# Substitutions in a nanobody against bS18 alanine acetyltransferase

The starting design was a 125-residue nanobody modelled against the [ribosomal protein bS18]-alanine N-acetyltransferase of Gammaproteobacteria. All structures and binding changes described here were computed, not measured.

Target: MSVERLSHEALDRVLALEAESSPYCWSRADWQSSLKSDDCFELLNEGQTMAVVAFSVVFDEANLLNIAVPVQAQRRGYARQLLQYCLNHYANNGIKHCFLEVRRSNAAAIALYEKLGFSVIGERKNYYPVTGGREDALVYICRLQQGESEDA

Starting nanobody, numbered sequentially: QVQLVESGGGLVQAGGSLRLSCAASGFTDSIAAMAWFRRAPGKEREFVAAIRFRDDKTYYADSVKGRFTISRDHAKNTVSLQMNSLRPEDTAVYYCAASDNFLANLVRPRDYDYWGQGTRVTVSA

Structure prediction before any mutation:
């Protein structure tokens, strides 16, 4: 099990992976921009990608922008492992907080984030467009603490 | 409709000071951040300073840190940029920008959806 940075060359692979994992997929342009400009990582098991993630880092803060687990790898803790690795990595490199937004209806993601130490700090009513209306976003923060081992 | 209106630009000698202001109006949702960017002739737009509205945390480009101060007037929805110890290299058109996106990357122009028309600052030697 290892974590590696994604390069621009991973674009088609990441698009195919996310298309199997979520109805709210990023566009090709979004992934292309993120792979060029953001911190993107993958969790590998025996050469096979189990999860991918994108973070935007500015100053001493990180924003979790996207995370995807292919359907055949879901519910095996891979998203948790990858996120925990990234949060520890950022803590050891001077990042003090990590933020994210999540649809209120995404109970599985909310449970995952709370297990990782995220806490809700606000909401944006009717923020996300959906078919037939709008949906609230919850805003979460994780305070990052230096002192974890740098090894995954 | 959302409008951002800059003021306070002008001509000043090196070592001098100017204060820029940006008034925001027409927002129906809360503003998440406001920022100043600048564009010198023949160059790309660059980040100058930002303020995050939820906690008033401020951010500065290295080239202006210690000389420029961004601040906010909560009562008037106005953001100001105090520019001290000005240098000829600070000559540019200065743009106010705003985002209602909580996760906006504060240094990236594409993460700001609303822009002012710009105000020109010229610093003579």
């Amino acid at each position: 099990m290892s974590v590696e940075r994604l390069s621009h060359e991973a674009l088609d692979r990441v698009l195919a992976l996310e298309a199997e994992s979520s109805p709210y997929c990023w566009s090709r342009a979004d992934w292309q921009s993120s792979l060029k400009s953001d911190d993107c990582f993958e969790l590998l098991n025996e050469g096979q990608t189990m999860a991918v993630v994108a973070f935007s880092v500015v100053f001493d803060e990180a924003n979790l922008l996207n995370i995807a687990v292919p359907v055949q790898a879901q519910r095996r803790g891979y998203a948790r492992q990858l996120l925990q690795y990234c949060l520890n990595h950022y803590a050891n490199n001077g990042i003090k907080h990590c933020f994210l937004e999540v649809r209120r209806s995404n109970a599985a993601a909310i449970a995952l984030y709370e297990k990782l130490g995220f806490s809700v700090i606000g909401e944006r009513k009717n923020y996300y467009p959906v078919t037939g209306g709008r949906e609230d976003a919850l805003v979460y923060i994780c305070r990052l603490q230096q002192g974890e081992s740098e090894d995954a | 409709q959302v409008q951002l209106v800059e003021s306070g630009g002008g001509l000043v000698q090196a070592g001098g000071s100017l204060r820029l202001s940006c008034a925001a109006s027409g927002f129906t949702d809360s503003i998440a951040a406001m920022a100043w960017f600048r564009r010198a002739p023949g160059k790309e737009r660059e980040f100058v300073a930002a303020i995050r509205f939820r906690d008033d945390k401020t951010y500065y480009a290295d080239s202006v840190k210690g000389r420029f101060t961004i601040s906010r007037d909560h009562a008037k929805n106005t953001v100001s940029l105090q520019m001290n110890s000005l240098r000829p290299e600070d000559t540019a058109v200065y743009y106010c920008a705003a985002s209602d996106n909580f996760l906006a990357n504060l240094v990236r122009p594409r993460d700001y959806d609303y822009w002012g028309q710009g105000t020109r600052v010229t610093v003579s030697a």

The binder's CDR3 laid Phe102 and Leu103 on the target's strands around Phe99, and paired Arg108 with target Asp38. From CDR2, Arg52 and Lys57 formed salt bridges with target Glu61. Binder Phe47, Tyr59 and Val107 gathered around target Phe59.

## Step 1: F102Y

Following F102Y, the nanobody was predicted to bind more weakly. Binder Phe102 had rested on target Phe99 and Val139, a nonpolar patch that may accommodate a hydroxyl poorly. The variant could not be placed reliably.

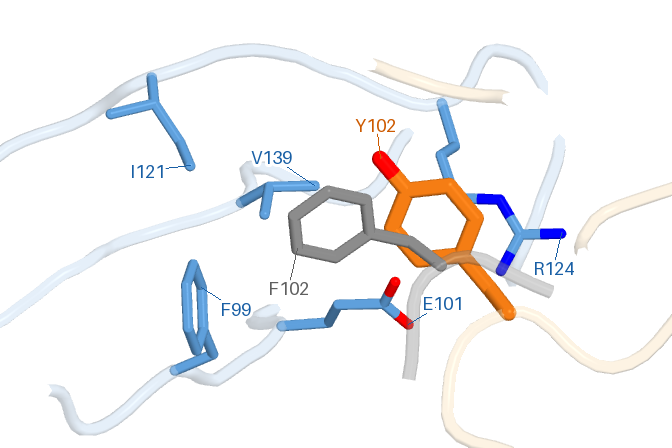
F102Y, with the old side chain gray, the new one orange, and target Phe99, Glu101 and Val139 blue. Here and below, any dashes link polar atoms that lie close in one sampled model; the description keeps to bonds found in a majority of the models.

## Step 2: F53S/D100N

As a result of F53S/D100N, predicted affinity increased greatly. Binder position 53 made no stable contact before or after, and position 100 kept its backbone hydrogen bond to target Arg124. Binder Arg54 replaced Lys57 in bridging to target Glu61, and binder Asn105 gained packing against target Val58. These changes did not clearly explain so large a gain, and neither substitution could be credited alone. The variant became the current lead.

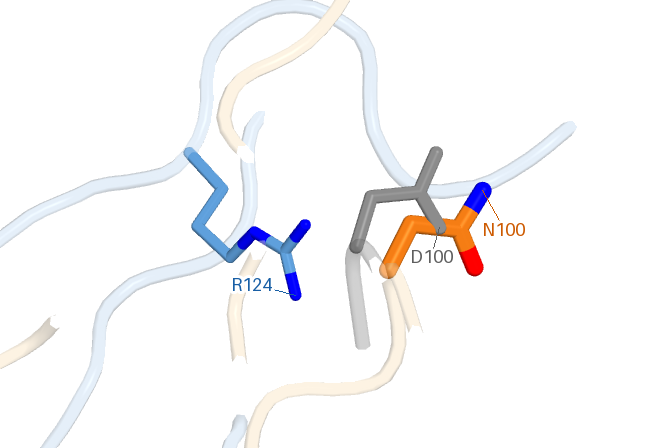
D100N beside target Arg124.

## Step 3: R52H/F102D

R52H/F102D was predicted to disfavor complex formation. Binder His52 lost arginine's salt bridge to target Glu61. Binder Asp102 gained one with target Arg124, but left target Phe99 and brought negative charge close to target Glu101. Either substitution could have been costly.

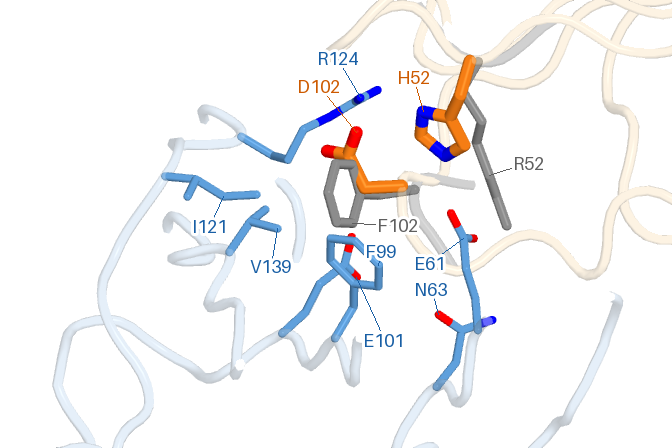
F102D and R52H with target Glu61, Phe99, Glu101 and Arg124.

## Step 4: L103V

Introducing L103V gave much looser modelled binding, with no dependable pose. Binder Leu103 had nestled among target Asn63, Leu65, Phe99, Leu100 and Glu101. Valine, shorter and branched nearer the backbone, probably fitted this site poorly.

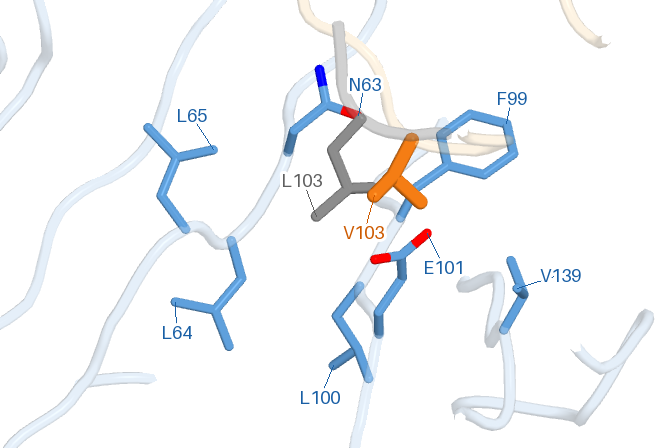
L103V among target Asn63, Leu65 and Phe99.

## Step 5: R108S

Under R108S, computed affinity went down sharply. Binder Arg108 had formed a salt bridge with target Asp38 while lying against target Ser37 and hydrogen-bonding to its backbone. Serine lacks that charge and reach, although its own placement was uncertain.

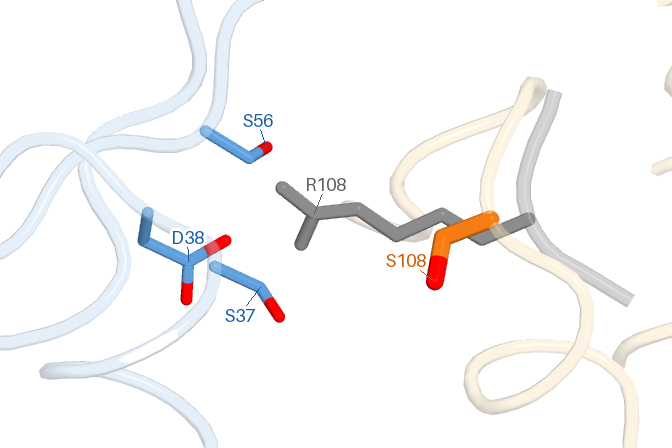
R108S near target Ser37 and Asp38.

## Step 6: Y59N/N100Y

Following Y59N/N100Y, the nanobody was expected to bind far more weakly. Binder Asn59 still touched target Phe59 but lost tyrosine's packing and hydrogen bond with target Glu61. Binder Tyr100 retained the backbone bond to target Arg124. The pose shifted and binder Phe47 left target Phe59, but the two substitutions' effects could not be separated.

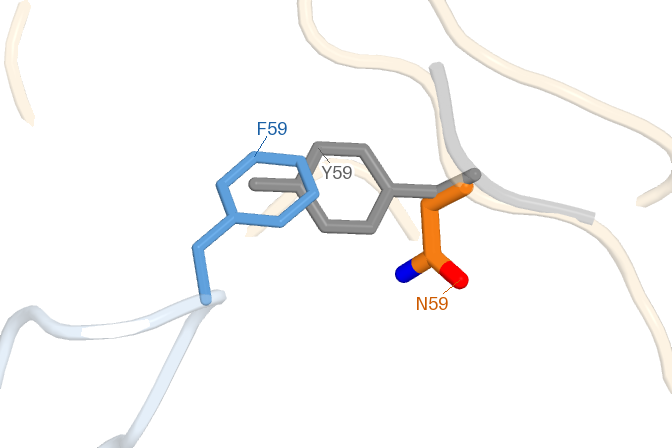
Y59N beside target Phe59, with the old binder laid onto the new pose.

## Step 7: Y59R

Y59R disfavored complex formation in the model. Binder Arg59 lay against target Val58 and Phe59 and, despite its charge, did not replace tyrosine's contacts with target Glu61. Binder Phe47 again left target Phe59, and binder Lys57 lost its salt bridge to target Asp60. Tyrosine's ring and hydroxyl apparently suited this partly aromatic, partly acidic surface better.

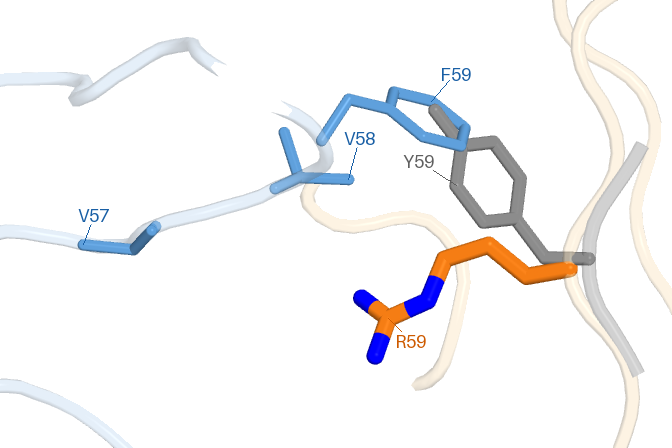
Y59R near target Val58 and Phe59, with the old binder laid onto the new pose.

## Step 8: R54H/R108I

Introducing R54H/R108I loosened predicted binding. Binder His54 kept contact with target Phe99 and exchanged the salt bridge to target Glu61 for packing against target Ile121 and Ile141. Binder Ile108 lost hold of target Ser37 and Asp38, which may have outweighed the new packing.

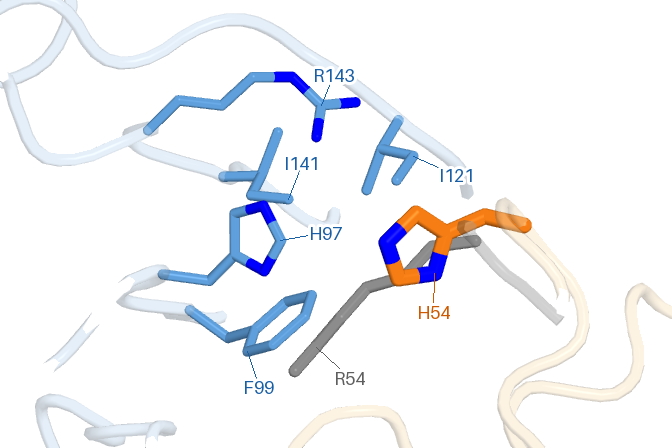
R54H near target Phe99, Ile121 and Ile141, with the old binder laid onto the new pose.

## Step 9: A104Y/R108K

Under A104Y/R108K, predicted affinity went down steeply, and no reliable pose emerged. Binder Ala104 had made no lasting contact, and tyrosine may have crowded the loop. Alternatively, binder Lys108 may have failed to reproduce arginine's bonds to target Ser37 and Asp38.

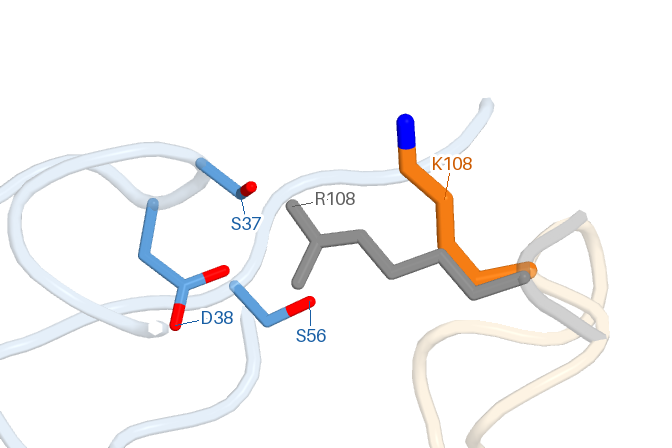
R108K near target Ser37 and Asp38, with the variant laid onto the earlier pose.

## Step 10: L106F

Following L106F, the nanobody bound far more weakly in the model. Binder Leu106 had leaned on target Phe59, where a larger, rigid ring may not have fitted. The variant's position was too uncertain to confirm this.

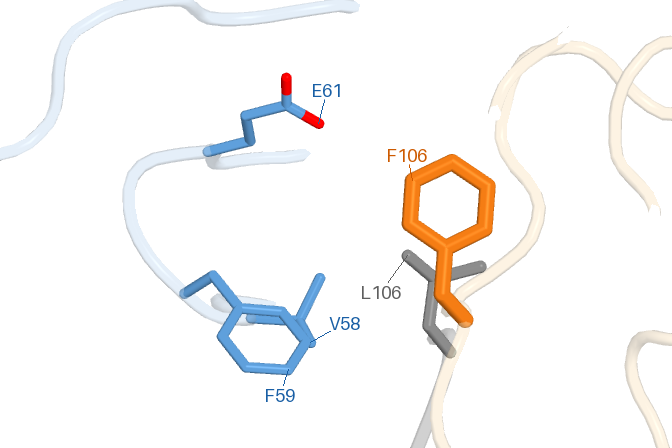
L106F beside target Val58, Phe59 and Glu61.

## Step 11: R108K/R110I

As a result of R108K/R110I, computed affinity decreased greatly, leaving the pose unresolved. Binder Arg110 had only grazed target Ser33 and Ser37. Disruption of binder Arg108's bonds to target Ser37 and Asp38 therefore seemed the likelier cause, although R108K was not tested alone.

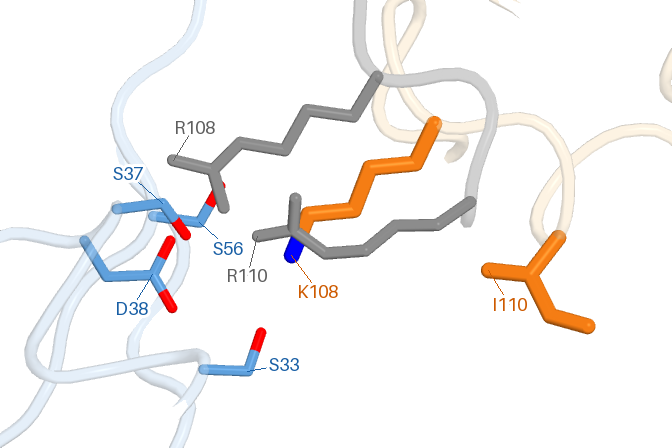
R108K and R110I with target Ser33, Ser37 and Asp38.

## Step 12: R54L

R54L was predicted to favor complex formation. Binder position 54 gave up its salt bridge to target Glu61 and its contact with target Phe99, settling instead on target Ile121 and Val139. Leucine plausibly matched this aliphatic patch while neighbors covered the vacated sites: binder Lys57 regained target Glu61, and binder Arg52 met target Phe99. Binder Leu103 also added a backbone hydrogen bond to target Asn63. R54L joined F53S/D100N in the current lead.

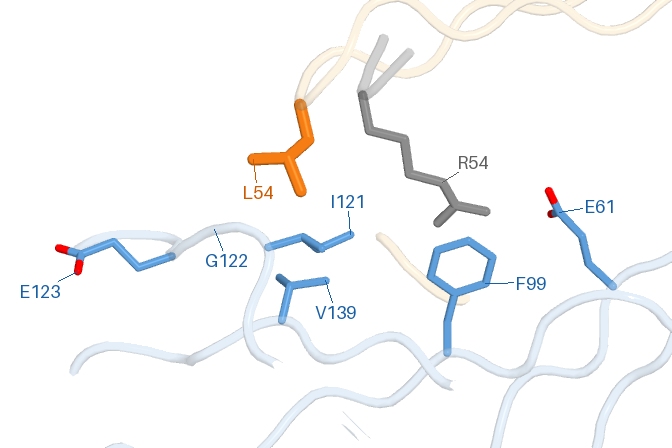
R54L with target Glu61, Phe99, Ile121 and Val139.

## Step 13: R108N

Introducing R108N gave looser predicted binding. Binder Asn108, neutral and shorter, kept none of arginine's contacts with target Ser37 and Asp38. Hydrogen bonds from binder Asn105 to target Ser56 and binder Arg110 to target Ser37 also disappeared, suggesting that arginine had steadied its neighbors.

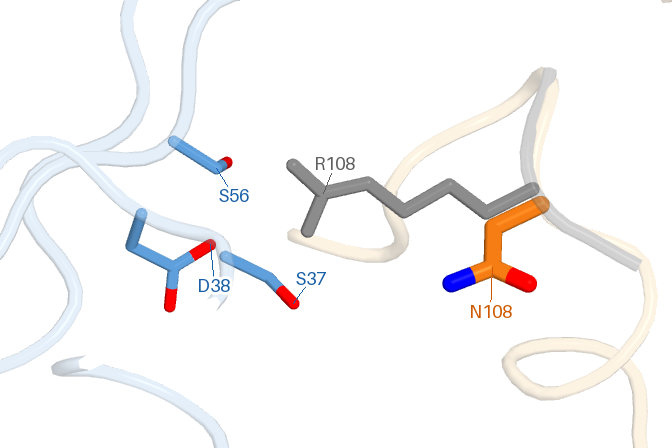
R108N near target Ser37, Asp38 and Ser56.

## Step 14: N101H/L103G

Under N101H/L103G, modelled affinity went down. Binder Gly103 lost leucine's packing and the backbone bond to target Asn63. Binder His101 and the backbone of binder Asn100 gained hydrogen bonds to target Tyr127, which may have softened the loss.

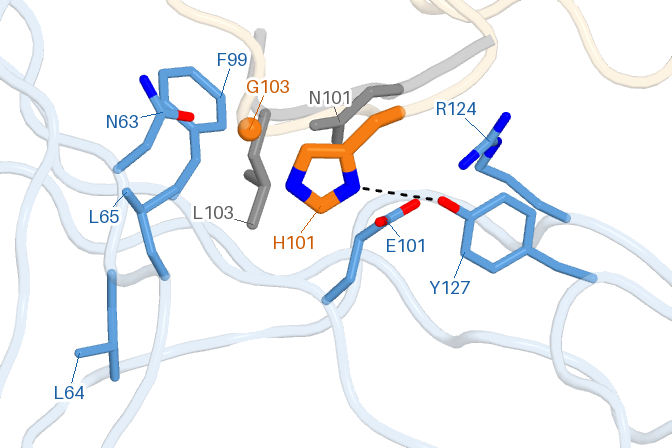
L103G and N101H with target Asn63, Leu65, Phe99 and Tyr127.

## Step 15: L106P

Following L106P, the nanobody was expected to bind more weakly. In the current lead, binder Leu106 only brushed target Val58 and Phe59. Proline packed against target Val58, but binder Leu103 lost its backbone bond to target Asn63, possibly because proline constrained the loop.

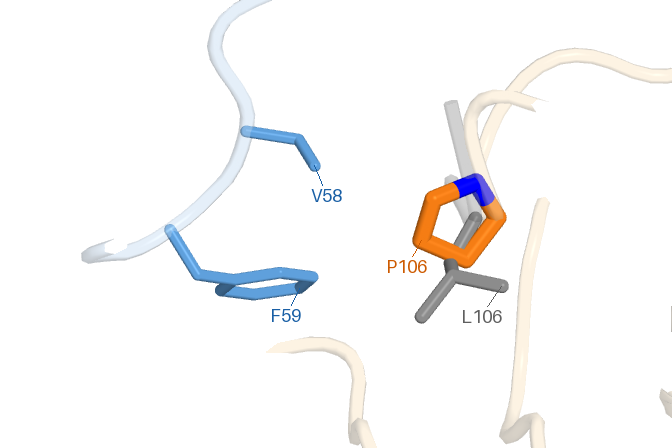
L106P beside target Val58 and Phe59.

## Step 16: L54K/R108N

As a result of L54K/R108N, predicted affinity decreased sharply, and the nanobody could not be positioned with confidence. Besides repeating the unfavorable R108N, the pair put a charge where binder Leu54 had met target Ile121 and Val139, which probably deepened the loss.

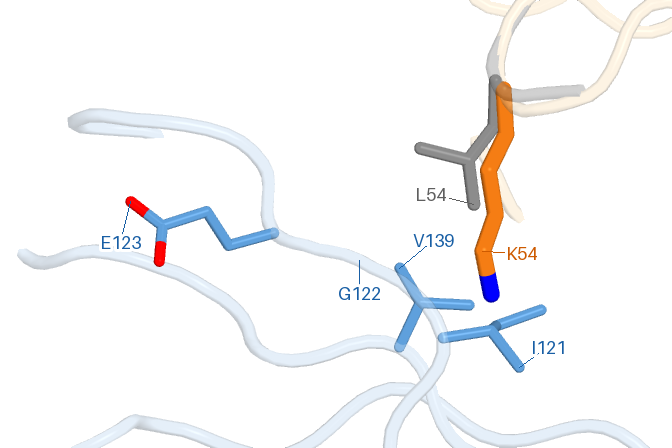
L54K near target Ile121 and Val139, with the variant laid onto the earlier pose.

## F53S/R54L/D100N and the target's preferences

The best design carried F53S/R54L/D100N. Its interface was modelled with confidence, and its predicted binding was far stronger than that of the starting design.

Final nanobody: QVQLVESGGGLVQAGGSLRLSCAASGFTDSIAAMAWFRRAPGKEREFVAAIRSLDDKTYYADSVKGRFTISRDHAKNTVSLQMNSLRPEDTAVYYCAASNNFLANLVRPRDYDYWGQGTRVTVSA

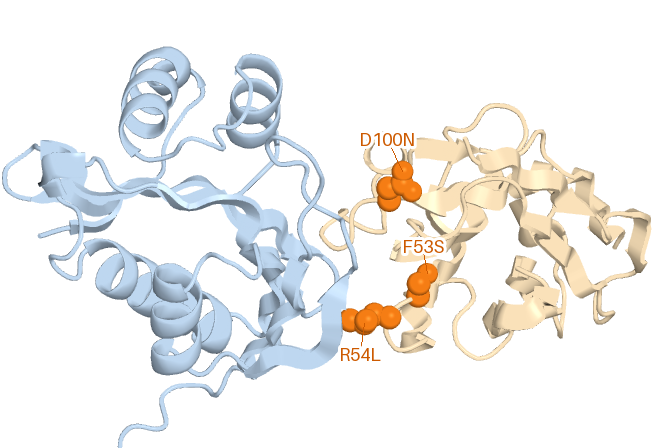
The final complex, with the target pale blue, the binder pale orange and the F53S/R54L/D100N side chains as orange spheres.

The predictions favored a nonpolar center, with binder Phe102 and Leu103 on the strands around target Phe99, and binder Leu54 on target Ile121 and Val139. Around it, they favored binder Arg108 for target Ser37 and Asp38, and binder Tyr59 for target Phe59 and Glu61. Binder Ser53 and Asn100 were favored as a pair, with position 100 holding target Arg124 through its backbone.

The predictions argued against adding polarity at binder position 102, shortening Leu103, placing phenylalanine or proline at 106, or replacing Tyr59 or Arg108. Charge was favored selectively: every variant lacking binder Arg108 fared worse, whereas binder position 54 was better served by aliphatic packing than by a salt bridge.